# Mutating a nanobody against a two-component system response regulator

Target, a two-component system response regulator: MNAKHSLVSVIDDDESVRESLPDLLRAFGHGVETFASAEDFLLSKSIDTSDCLILDIGMPGMTGPELQRELKHRGKRTPIVFITALKDDAVRLQLIAHGAVDCLFKPFSAAALQHALDAALRSP

Starting nanobody (VHH): QLQLVESGGGLVQAGGSLRLSCTASGSADNMGWFRQGPGKEREFVAVILRYSGRAYYVDSVKGRFTISRDNAKNTLYLQMNSLKSEDTAVYYCAARADDPTGDSYWGKGTRVTVSS

Predicted structure:
């Protein structure tokens, strides 16, 4: 019997992020899916199957904060950990006020990511 | 199983307009248009969201393309104005199923060729 591990969806237009994060997340024991855009994610079944999102803030088309808003509008409570290259504490605080679990500044350590994911996947 | 059939593609001169249609065999959740140009990866063009009703576009088509849907006819539209040669591609309709599976479905595509 396989132990069920959480499914983490990574949504980032940066190919290097989508290539590097899956191995790290799998080492943490998670299933992983990647999406190059918020729109690809919104057309997938991962809206309903993801246990946590790792979500880039700045993407072409729909931004990370816009995706957060659209998910709230459809009633989804999936935990979100934002990632960003832009160090702006005001944006970070607004995202957390709107329900994000955390916002990590790139580059972030494996320990920082694991801590954020542990918080995101902790039972209520 | 949701079936999606695109129509409206063709040959058009730069600066011209086309309207693509996609008829779905039943009710759909989010719907959108993607395209694949010669030798390129498929790219997002536009999506219209079922719950908010909002539309989102890739930056290169903002102000030129308009996505809309008619739920009574199960039909998705893409009005493409001010066409450029870089818009030449096969355009695919995509939809998320309106059922518990949430599966994605894709049409076979309709070709748009923009000549100079």
């Amino acid at each position: 019997m396989n132990a069920k591990h959480s499914l983490v969806s990574v949504i980032d237009d940066d190919e290097s992020v989508r290539e590097s994060l899956p191995d790290l997340l799998r080492a943490f024991g998670h299933g992983v899916e990647t999406f190059a855009s918020a729109e690809d994610f919104l057309l997938s079944k991962s809206i309903d199957t993801s246990d946590c999102l790792i979500l880039d803030i700045g993407m072409p088309g729909m931004t990370g904060p816009e995706l957060q808003r659209e998910l709230k509008h459809r009633g989804k409570r999936t935990p979100i950990v934002f990632i960003t290259a832009l160090k702006d504490d005001a944006v970070r605080l607004q995202l957390i006020a709107h329900g994000a679990v955390d916002c990590l500044f790139k580059p972030f350590s494996a320990a920082a990511l694991q801590h954020a994911l542990d918080a995101a996947l902790r039972s209520p | 199983q949701l079936q999606l059939v695109e129509s409206g593609g063709g040959l058009v001169q730069a600066g011209g307009s086309l309207r693509l249609s996609c008829t779905a065999s039943g009710s759909a959740d989010n719907m959108g248009w993607f395209r694949q140009g010669p030798g390129k990866e498929r790219e997002f063009v536009a999506v219209i969201l079922r719950y908010s009703g909002r539309a989102y576009y890739v930056d290169s088509v903002k102000g030129r393309f308009t996505i809309s849907r008619d739920n009574a006819k199960n039909t998705l539209y893409l009005q493409m104005n001010s066409l450029k040669s870089e818009d030449t591609a096969v355009y695919y309709c995509a939809a998320r199923a309106d059922d518990p599976t949430g599966d994605s479905y894709w049409g076979k595509g309709t070709r748009v060729t923009v000549s100079s």

Nothing was measured in a binding experiment; every structure and outcome here is a computational prediction.

## The site

Numbering is sequential along each chain, with no antibody scheme, and residues belong to the nanobody unless marked as the target's.

The site was mostly helical. On one side, target Leu42, Leu43 and Ile47 offered hydrophobic surface near the acidic target Glu39 and Asp48. On the other, target Glu66, Arg69, Glu70, His73 and Arg74 formed a patch of mixed charge beside target Met62.

Each design was built on and compared with the best so far, called the reference, initially the starting nanobody.

## Design 1: Tyr56 to Phe, Arg96 to Tyr

Mutating Tyr56 to Phe and Arg96 to Tyr ranked far worse. Tyr56, beside CDR2, had hydrogen-bonded to target Arg69 and Glu70, while Arg96 in CDR3 had formed a salt bridge with target Asp48. The variant could not be placed reliably, but losing the hydroxyl, the positive charge or both probably hurt.

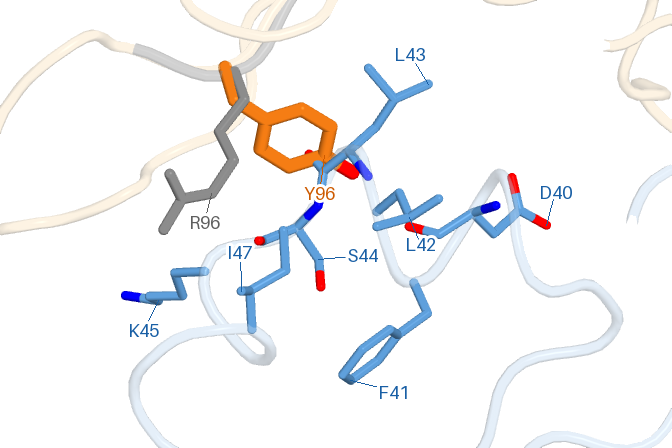
Arg96 (gray) to Tyr (orange), overlaid on the earlier pose near target Leu43, Ser44 and Ile47 (blue). Throughout, dashed lines are the polar contacts of just the one model drawn; only those that persist from model to model count as bonds in the text.

## Design 2: Tyr51 to Ser, Ser104 to His

With Tyr51 to Ser and Ser104 to His, predicted binding was weaker. Tyr51 in CDR2 had rested against target Arg74, and Ser104 in CDR3 had hydrogen-bonded to the backbone of target Leu43. Serine offers less packing surface than tyrosine, and histidine may not fit that hydrogen bond, though the new geometry was uncertain.

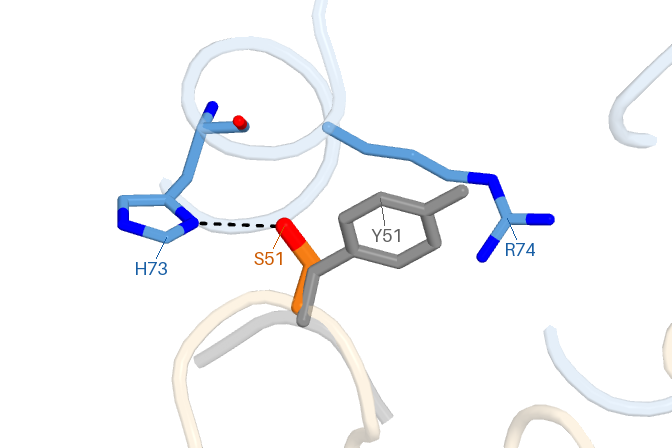
Tyr51 to Ser beside target His73 and Arg74.

## Design 3: Tyr51 to Leu, Asp103 to Met

Tyr51 to Leu with Asp103 to Met ranked about level with the reference, which was retained. Leu51 still lay against target Arg74, without the backbone hydrogen bond to target His73. In CDR3, Met103 only grazed target Lys45, formerly a salt-bridge partner. Neither the ring nor that bridge seemed essential.

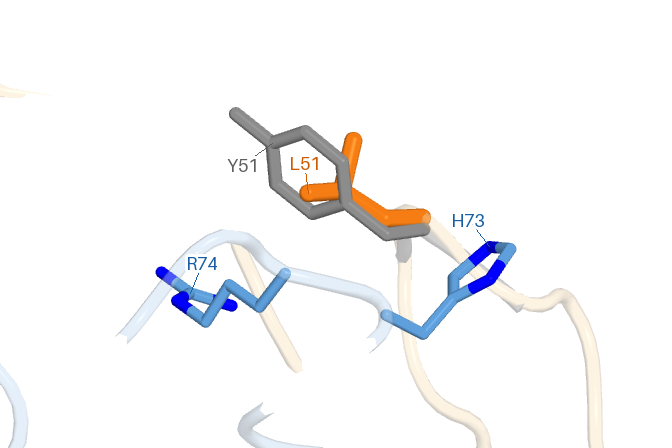
Tyr51 to Leu beside target His73 and Arg74.

## Design 4: Val47 to Phe, Tyr56 to Arg

The design combining Val47 to Phe and Tyr56 to Arg came out behind in the prediction. Framework Val47 had touched target Glu39 and Leu43, and Tyr56 had covered target Met62, Glu66 and Glu70. No dependable complex emerged; crowding at 47 or loss of aromatic packing at 56 could be responsible.

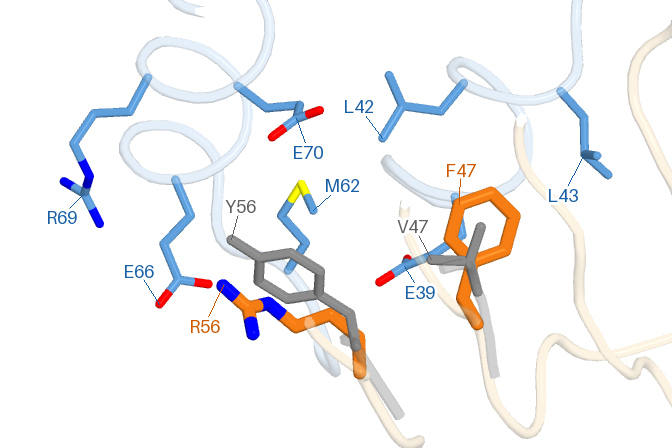
Val47 to Phe and Tyr56 to Arg, with target Glu39, Leu43, Met62 and Glu70.

## Design 5: Gly32 to Trp, Arg54 to Asn

Gly32 to Trp plus Arg54 to Asn was predicted to destabilize the complex greatly. Gly32, at the end of CDR1, had just reached target Leu43, and Arg54 in CDR2 had paired with target Glu70. The binding mode was unresolved, but a glycine site may simply lack room for tryptophan.

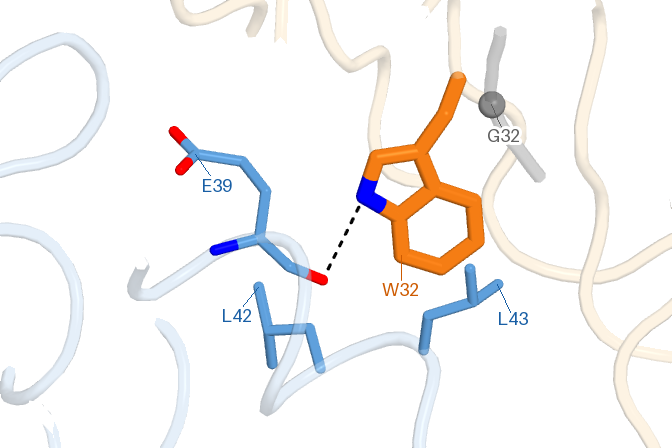
Gly32 to Trp near target Glu39, Leu42 and Leu43.

## Design 6: Arg96 to Leu, Asp103 to Ser

Predicted binding was much weaker after Arg96 to Leu and Asp103 to Ser. These removed the charges that had paired with target Asp48 and Lys45, respectively, and left the placement uncertain. Since design 3 had tolerated losing Asp103, position 96 was the likelier cause.

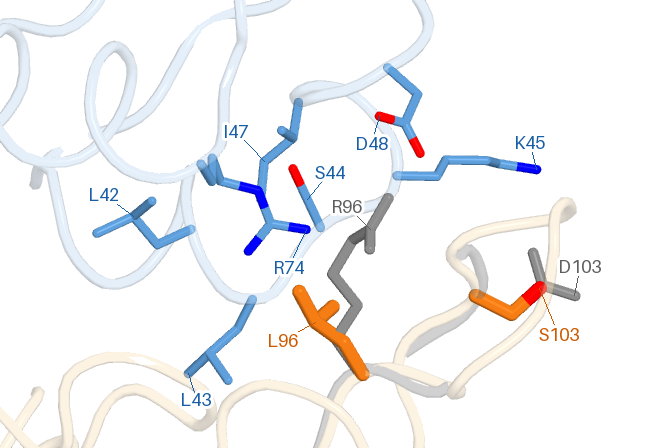
Arg96 to Leu and Asp103 to Ser, overlaid on the earlier pose near target Lys45 and Asp48.

## Design 7: Arg96 to Lys, Ser104 to Lys

Arg96 to Lys together with Ser104 to Lys ranked better, and both entered the reference. Lys96 kept the salt bridge to target Asp48 and lay along target Leu43, Ser44 and Ile47, while Lys104 leaned on target Leu43. Both positions gave up hydrogen bonds to the target backbone. Lysine's flexible hydrocarbon stem and charged tip may suit a hydrophobic patch edged by acids, although neither mutation was tested alone.

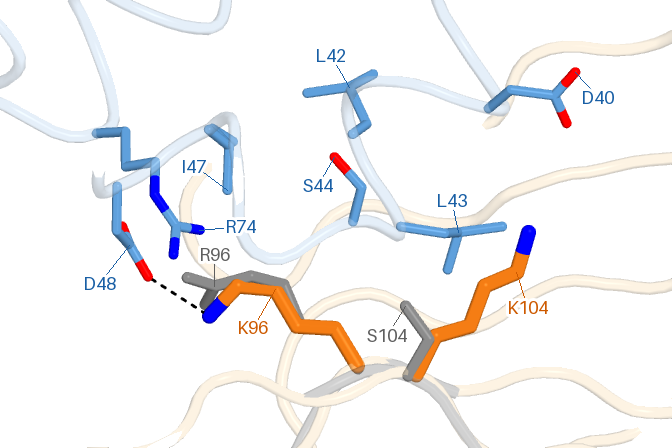
Arg96 to Lys and Ser104 to Lys, with target Leu43, Ser44, Ile47 and Asp48.

## Design 8: Ser52 to Asp, Lys104 to Ala

Ser52 to Asp and Lys104 to Ala fell far behind the new reference in the prediction. Ser52 in CDR2 had hydrogen-bonded to target Glu70, which aspartate might repel, and alanine would offer less cover for target Leu43. No trustworthy structure was available to check either idea.

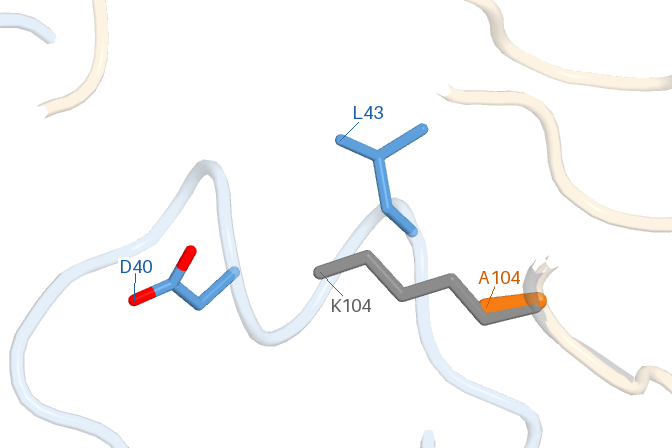
Lys104 to Ala, overlaid on the earlier pose near target Asp40 and Leu43.

## Design 9: Tyr51 to Glu, Lys96 to Ala

Changing Tyr51 to Glu and Lys96 to Ala ranked much worse, with no well-defined complex. Alanine could not replace lysine's bridge to target Asp48, but removing the tyrosine from against target Arg74 may also have contributed.

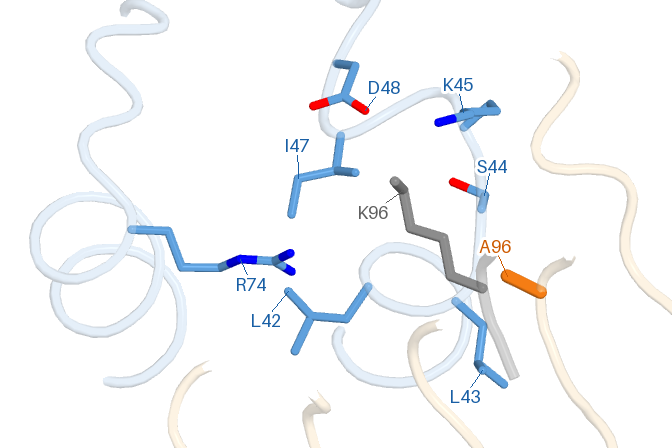
Lys96 to Ala near target Leu43, Ile47 and Asp48.

## Design 10: Ala94 to Leu, Lys104 to Leu

Ala94 to Leu with Lys104 to Leu was predicted to destabilize the complex severely. Ala94, at the base of CDR3, had only brushed target Leu43, which Lys104 also contacted. The docking became uncertain despite the added hydrophobicity, perhaps because branched leucines fitted poorly.

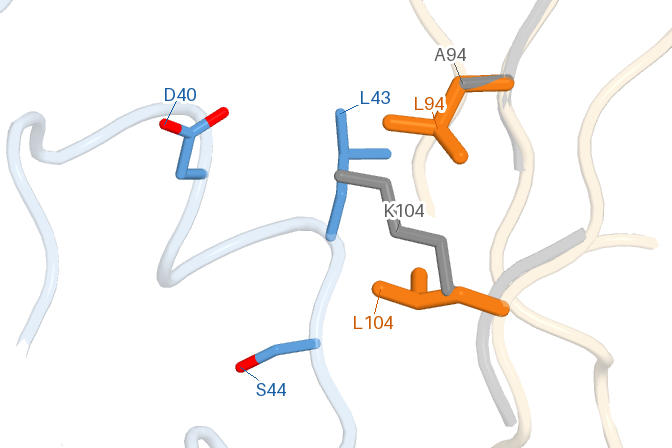
Ala94 to Leu and Lys104 to Leu, overlaid on the earlier pose near target Asp40, Leu43 and Ser44.

## Design 11: Leu49 to Tyr, Arg54 to His

After Leu49 to Tyr and Arg54 to His, predicted binding was far weaker. Leu49 in CDR2 had nestled against target Leu42 and Glu70, while Arg54 had bonded to target Glu70 and His73. Tyrosine may have been too bulky, or histidine too short; the model settled on no clear arrangement.

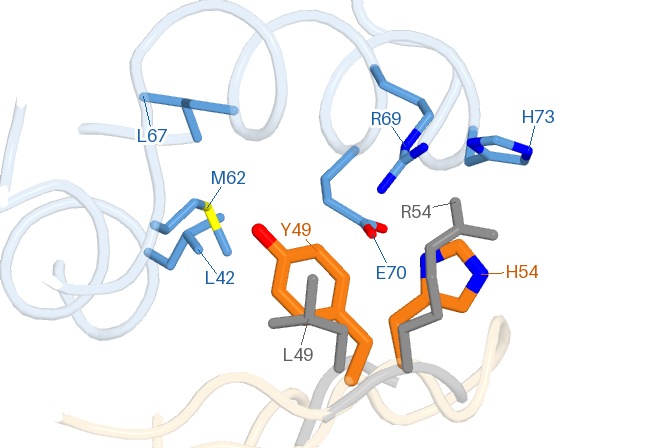
Leu49 to Tyr and Arg54 to His, overlaid on the earlier pose near target Leu42, Glu70 and His73.

## Design 12: Asp29 to Tyr, Tyr51 to Asp

The pairing of Asp29 to Tyr and Tyr51 to Asp ranked far worse. Both original residues had engaged target Arg74, Asp29 through a salt bridge from CDR1 and Tyr51 through packing. An acid at 51 apparently could not make up for the change at 29, though the new contacts could not be assigned.

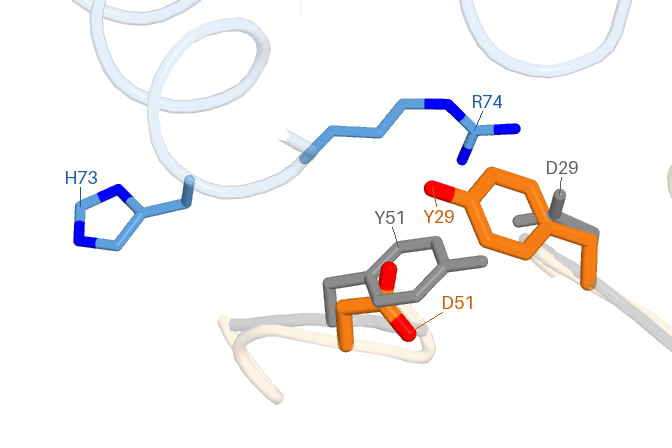
Asp29 to Tyr and Tyr51 to Asp, overlaid on the earlier pose near target His73 and Arg74.

## Design 13: Val47 to Lys, Ser52 to Lys

Val47 to Lys and Ser52 to Lys came out far behind in the prediction. Val47 had lightly touched target Glu39, and Ser52 had hydrogen-bonded to target Glu70. Despite these acidic neighbors, the variant found no reliable fit, possibly because long, charged side chains were hard to accommodate.

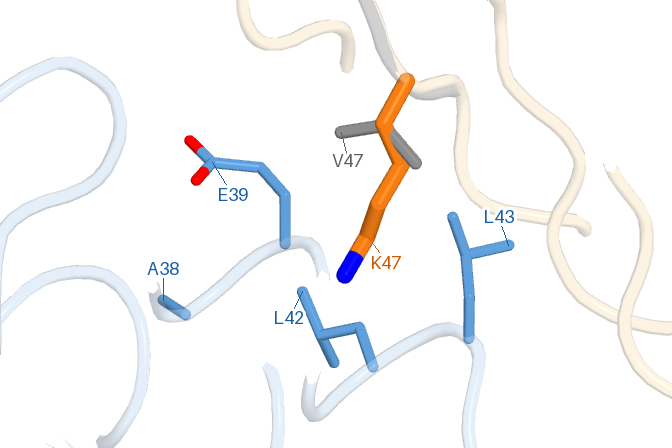
Val47 to Lys, overlaid on the earlier pose near target Glu39, Leu42 and Leu43.

## Design 14: Ala28 to Val, Arg54 to Ser

Predicted binding was stronger with Ala28 to Val and Arg54 to Ser, and both were carried forward. Position 28 in CDR1 had no persistent target contact before or after. Arg54 had paired with target Glu70 but also sat close to the positive target Arg69. Ser54 hydrogen-bonded to the same glutamate without that repulsion, a plausible source of the gain, although Val28 may have acted indirectly.

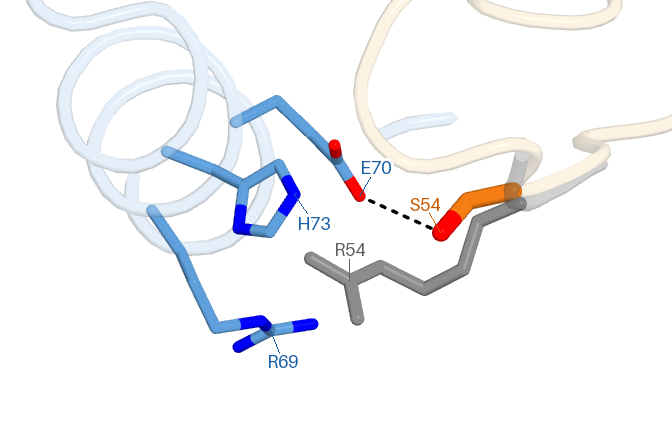
Arg54 to Ser beside target Arg69, Glu70 and His73.

## Design 15: Tyr51 to Glu, Lys96 to Arg

Tyr51 to Glu with Lys96 to Arg ranked far worse than the updated reference. Glu51 still lay against target Arg74, though without a salt bridge. Arg96 kept the bridge to target Asp48 and regained its hydrogen bond to the backbone of target Ser44. These contacts did not explain so large a loss.

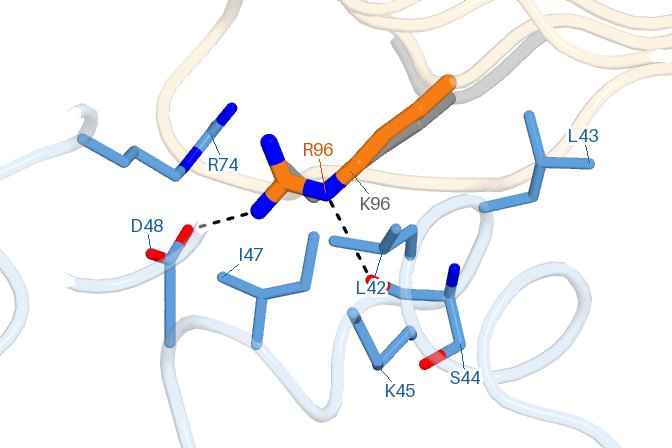
Lys96 to Arg near target Leu43, Ser44 and Asp48.

## Design 16: Tyr51 to Asp, Ser54 to Asp

Tyr51 to Asp and Ser54 to Asp were together predicted to stabilize the complex, and this design became the reference. Asp51 kept the packing against target Arg74 and added a salt bridge. Asp54 traded the hydrogen bond to target Glu70 for a bridge to target Arg69.

The new pairs apparently outweighed the like charges now close together: Asp54 and target Glu70, Asp29 and target Asp48, and Arg50 and target Arg74. Asp51 had also appeared in design 12, where Asp29 was lost, so its value may depend on context.

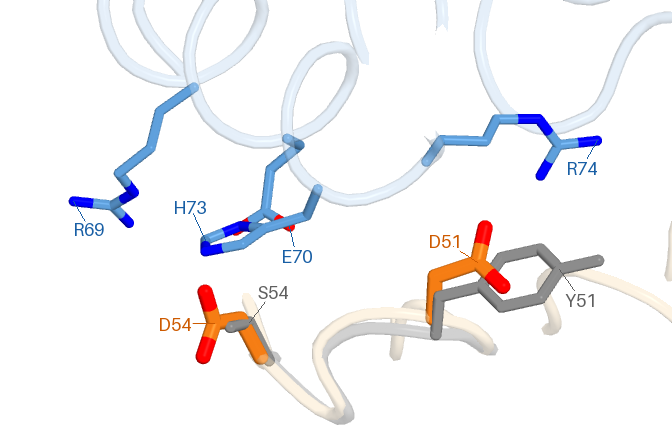
Tyr51 to Asp and Ser54 to Asp, with target Arg69, Glu70, His73 and Arg74.

## Design 17: Asn30 to Ser, Asp51 to Ser

Asn30 to Ser plus Asp51 to Ser made predicted binding much weaker. Asn30 in CDR1 had hydrogen-bonded to the backbone of target Leu42, which a shorter serine might not reach. Neutral Ser51 could not form the salt bridge to target Arg74. The resulting structure was too uncertain to separate these effects.

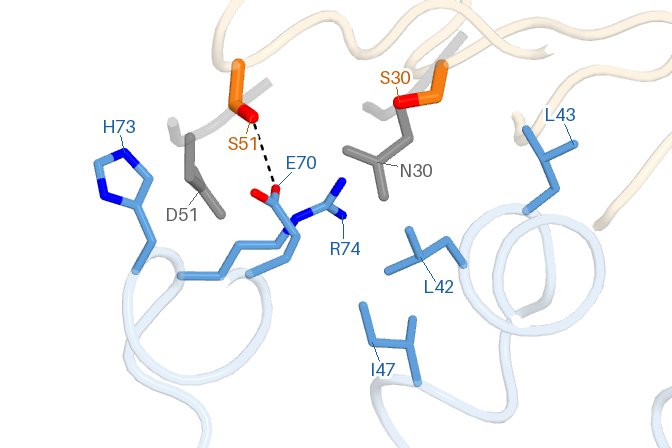
Asn30 to Ser and Asp51 to Ser, with target Leu42, His73 and Arg74.

## Design 18: Met31 to Trp, Asp103 to Tyr

With Met31 to Trp and Asp103 to Tyr, the design came out far behind in the prediction. Met31 in CDR1 and Asp103 had made only glancing contact with target Leu43 and Lys45, respectively, so lost contacts explained little. No clear binding mode emerged; the large rings may have disturbed the nanobody's own packing.

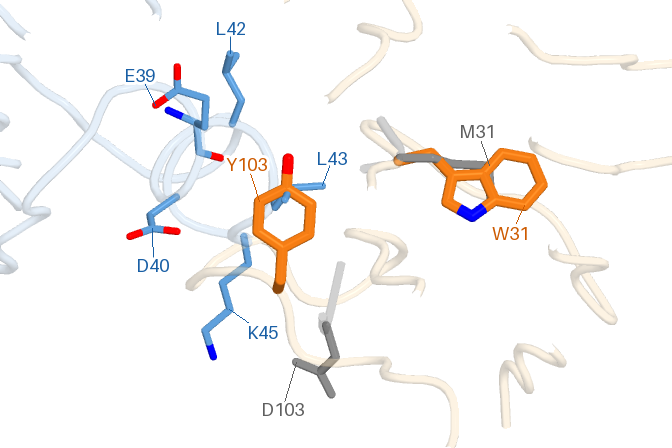
Met31 to Trp and Asp103 to Tyr, overlaid on the earlier pose near target Leu43 and Lys45.

## The final design

Design 16 was the best overall and ranked far better than the start, with a confidently predicted interface. Relative to the starting nanobody, it carried Ala28 to Val, Tyr51 to Asp, Arg54 to Asp, Arg96 to Lys and Ser104 to Lys.

Final sequence: QLQLVESGGGLVQAGGSLRLSCTASGSVDNMGWFRQGPGKEREFVAVILRDSGDAYYVDSVKGRFTISRDNAKNTLYLQMNSLKSEDTAVYYCAAKADDPTGDKYWGKGTRVTVSS

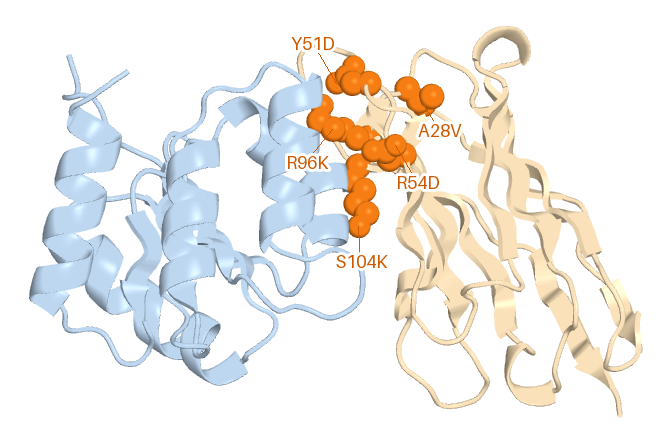
The final complex, with the target pale blue, the nanobody pale orange and side chains that differ from the start as orange spheres.

## What this target wants from a binder

Because mutations came in pairs, preferences at single positions remain inferences. On the mixed-charge patch, the predictions favored short acids facing the arginines: Asp29 and Asp51 at target Arg74, and Asp54 at target Arg69. Hydroxyl-bearing Ser52 and Tyr56 supplied hydrogen bonds to target Glu70.

On the hydrophobic side, they favored a long, positive side chain at 96 to reach target Asp48, with the combination of Lys96 and Lys104 covering target Leu43. Nonpolar Phe34, Phe44, Val47 and Leu49 provided further packing, and Asn30 held the backbone of target Leu42.

The predictions disfavored designs that removed the charge at 29 or 96, put glutamate at 51 or a charge at 52, replaced Tyr56, or added bulk at 31, 32, 47, 49 or 94. A complementary charge seemed to help only when the side chain's size and reach also suited the position.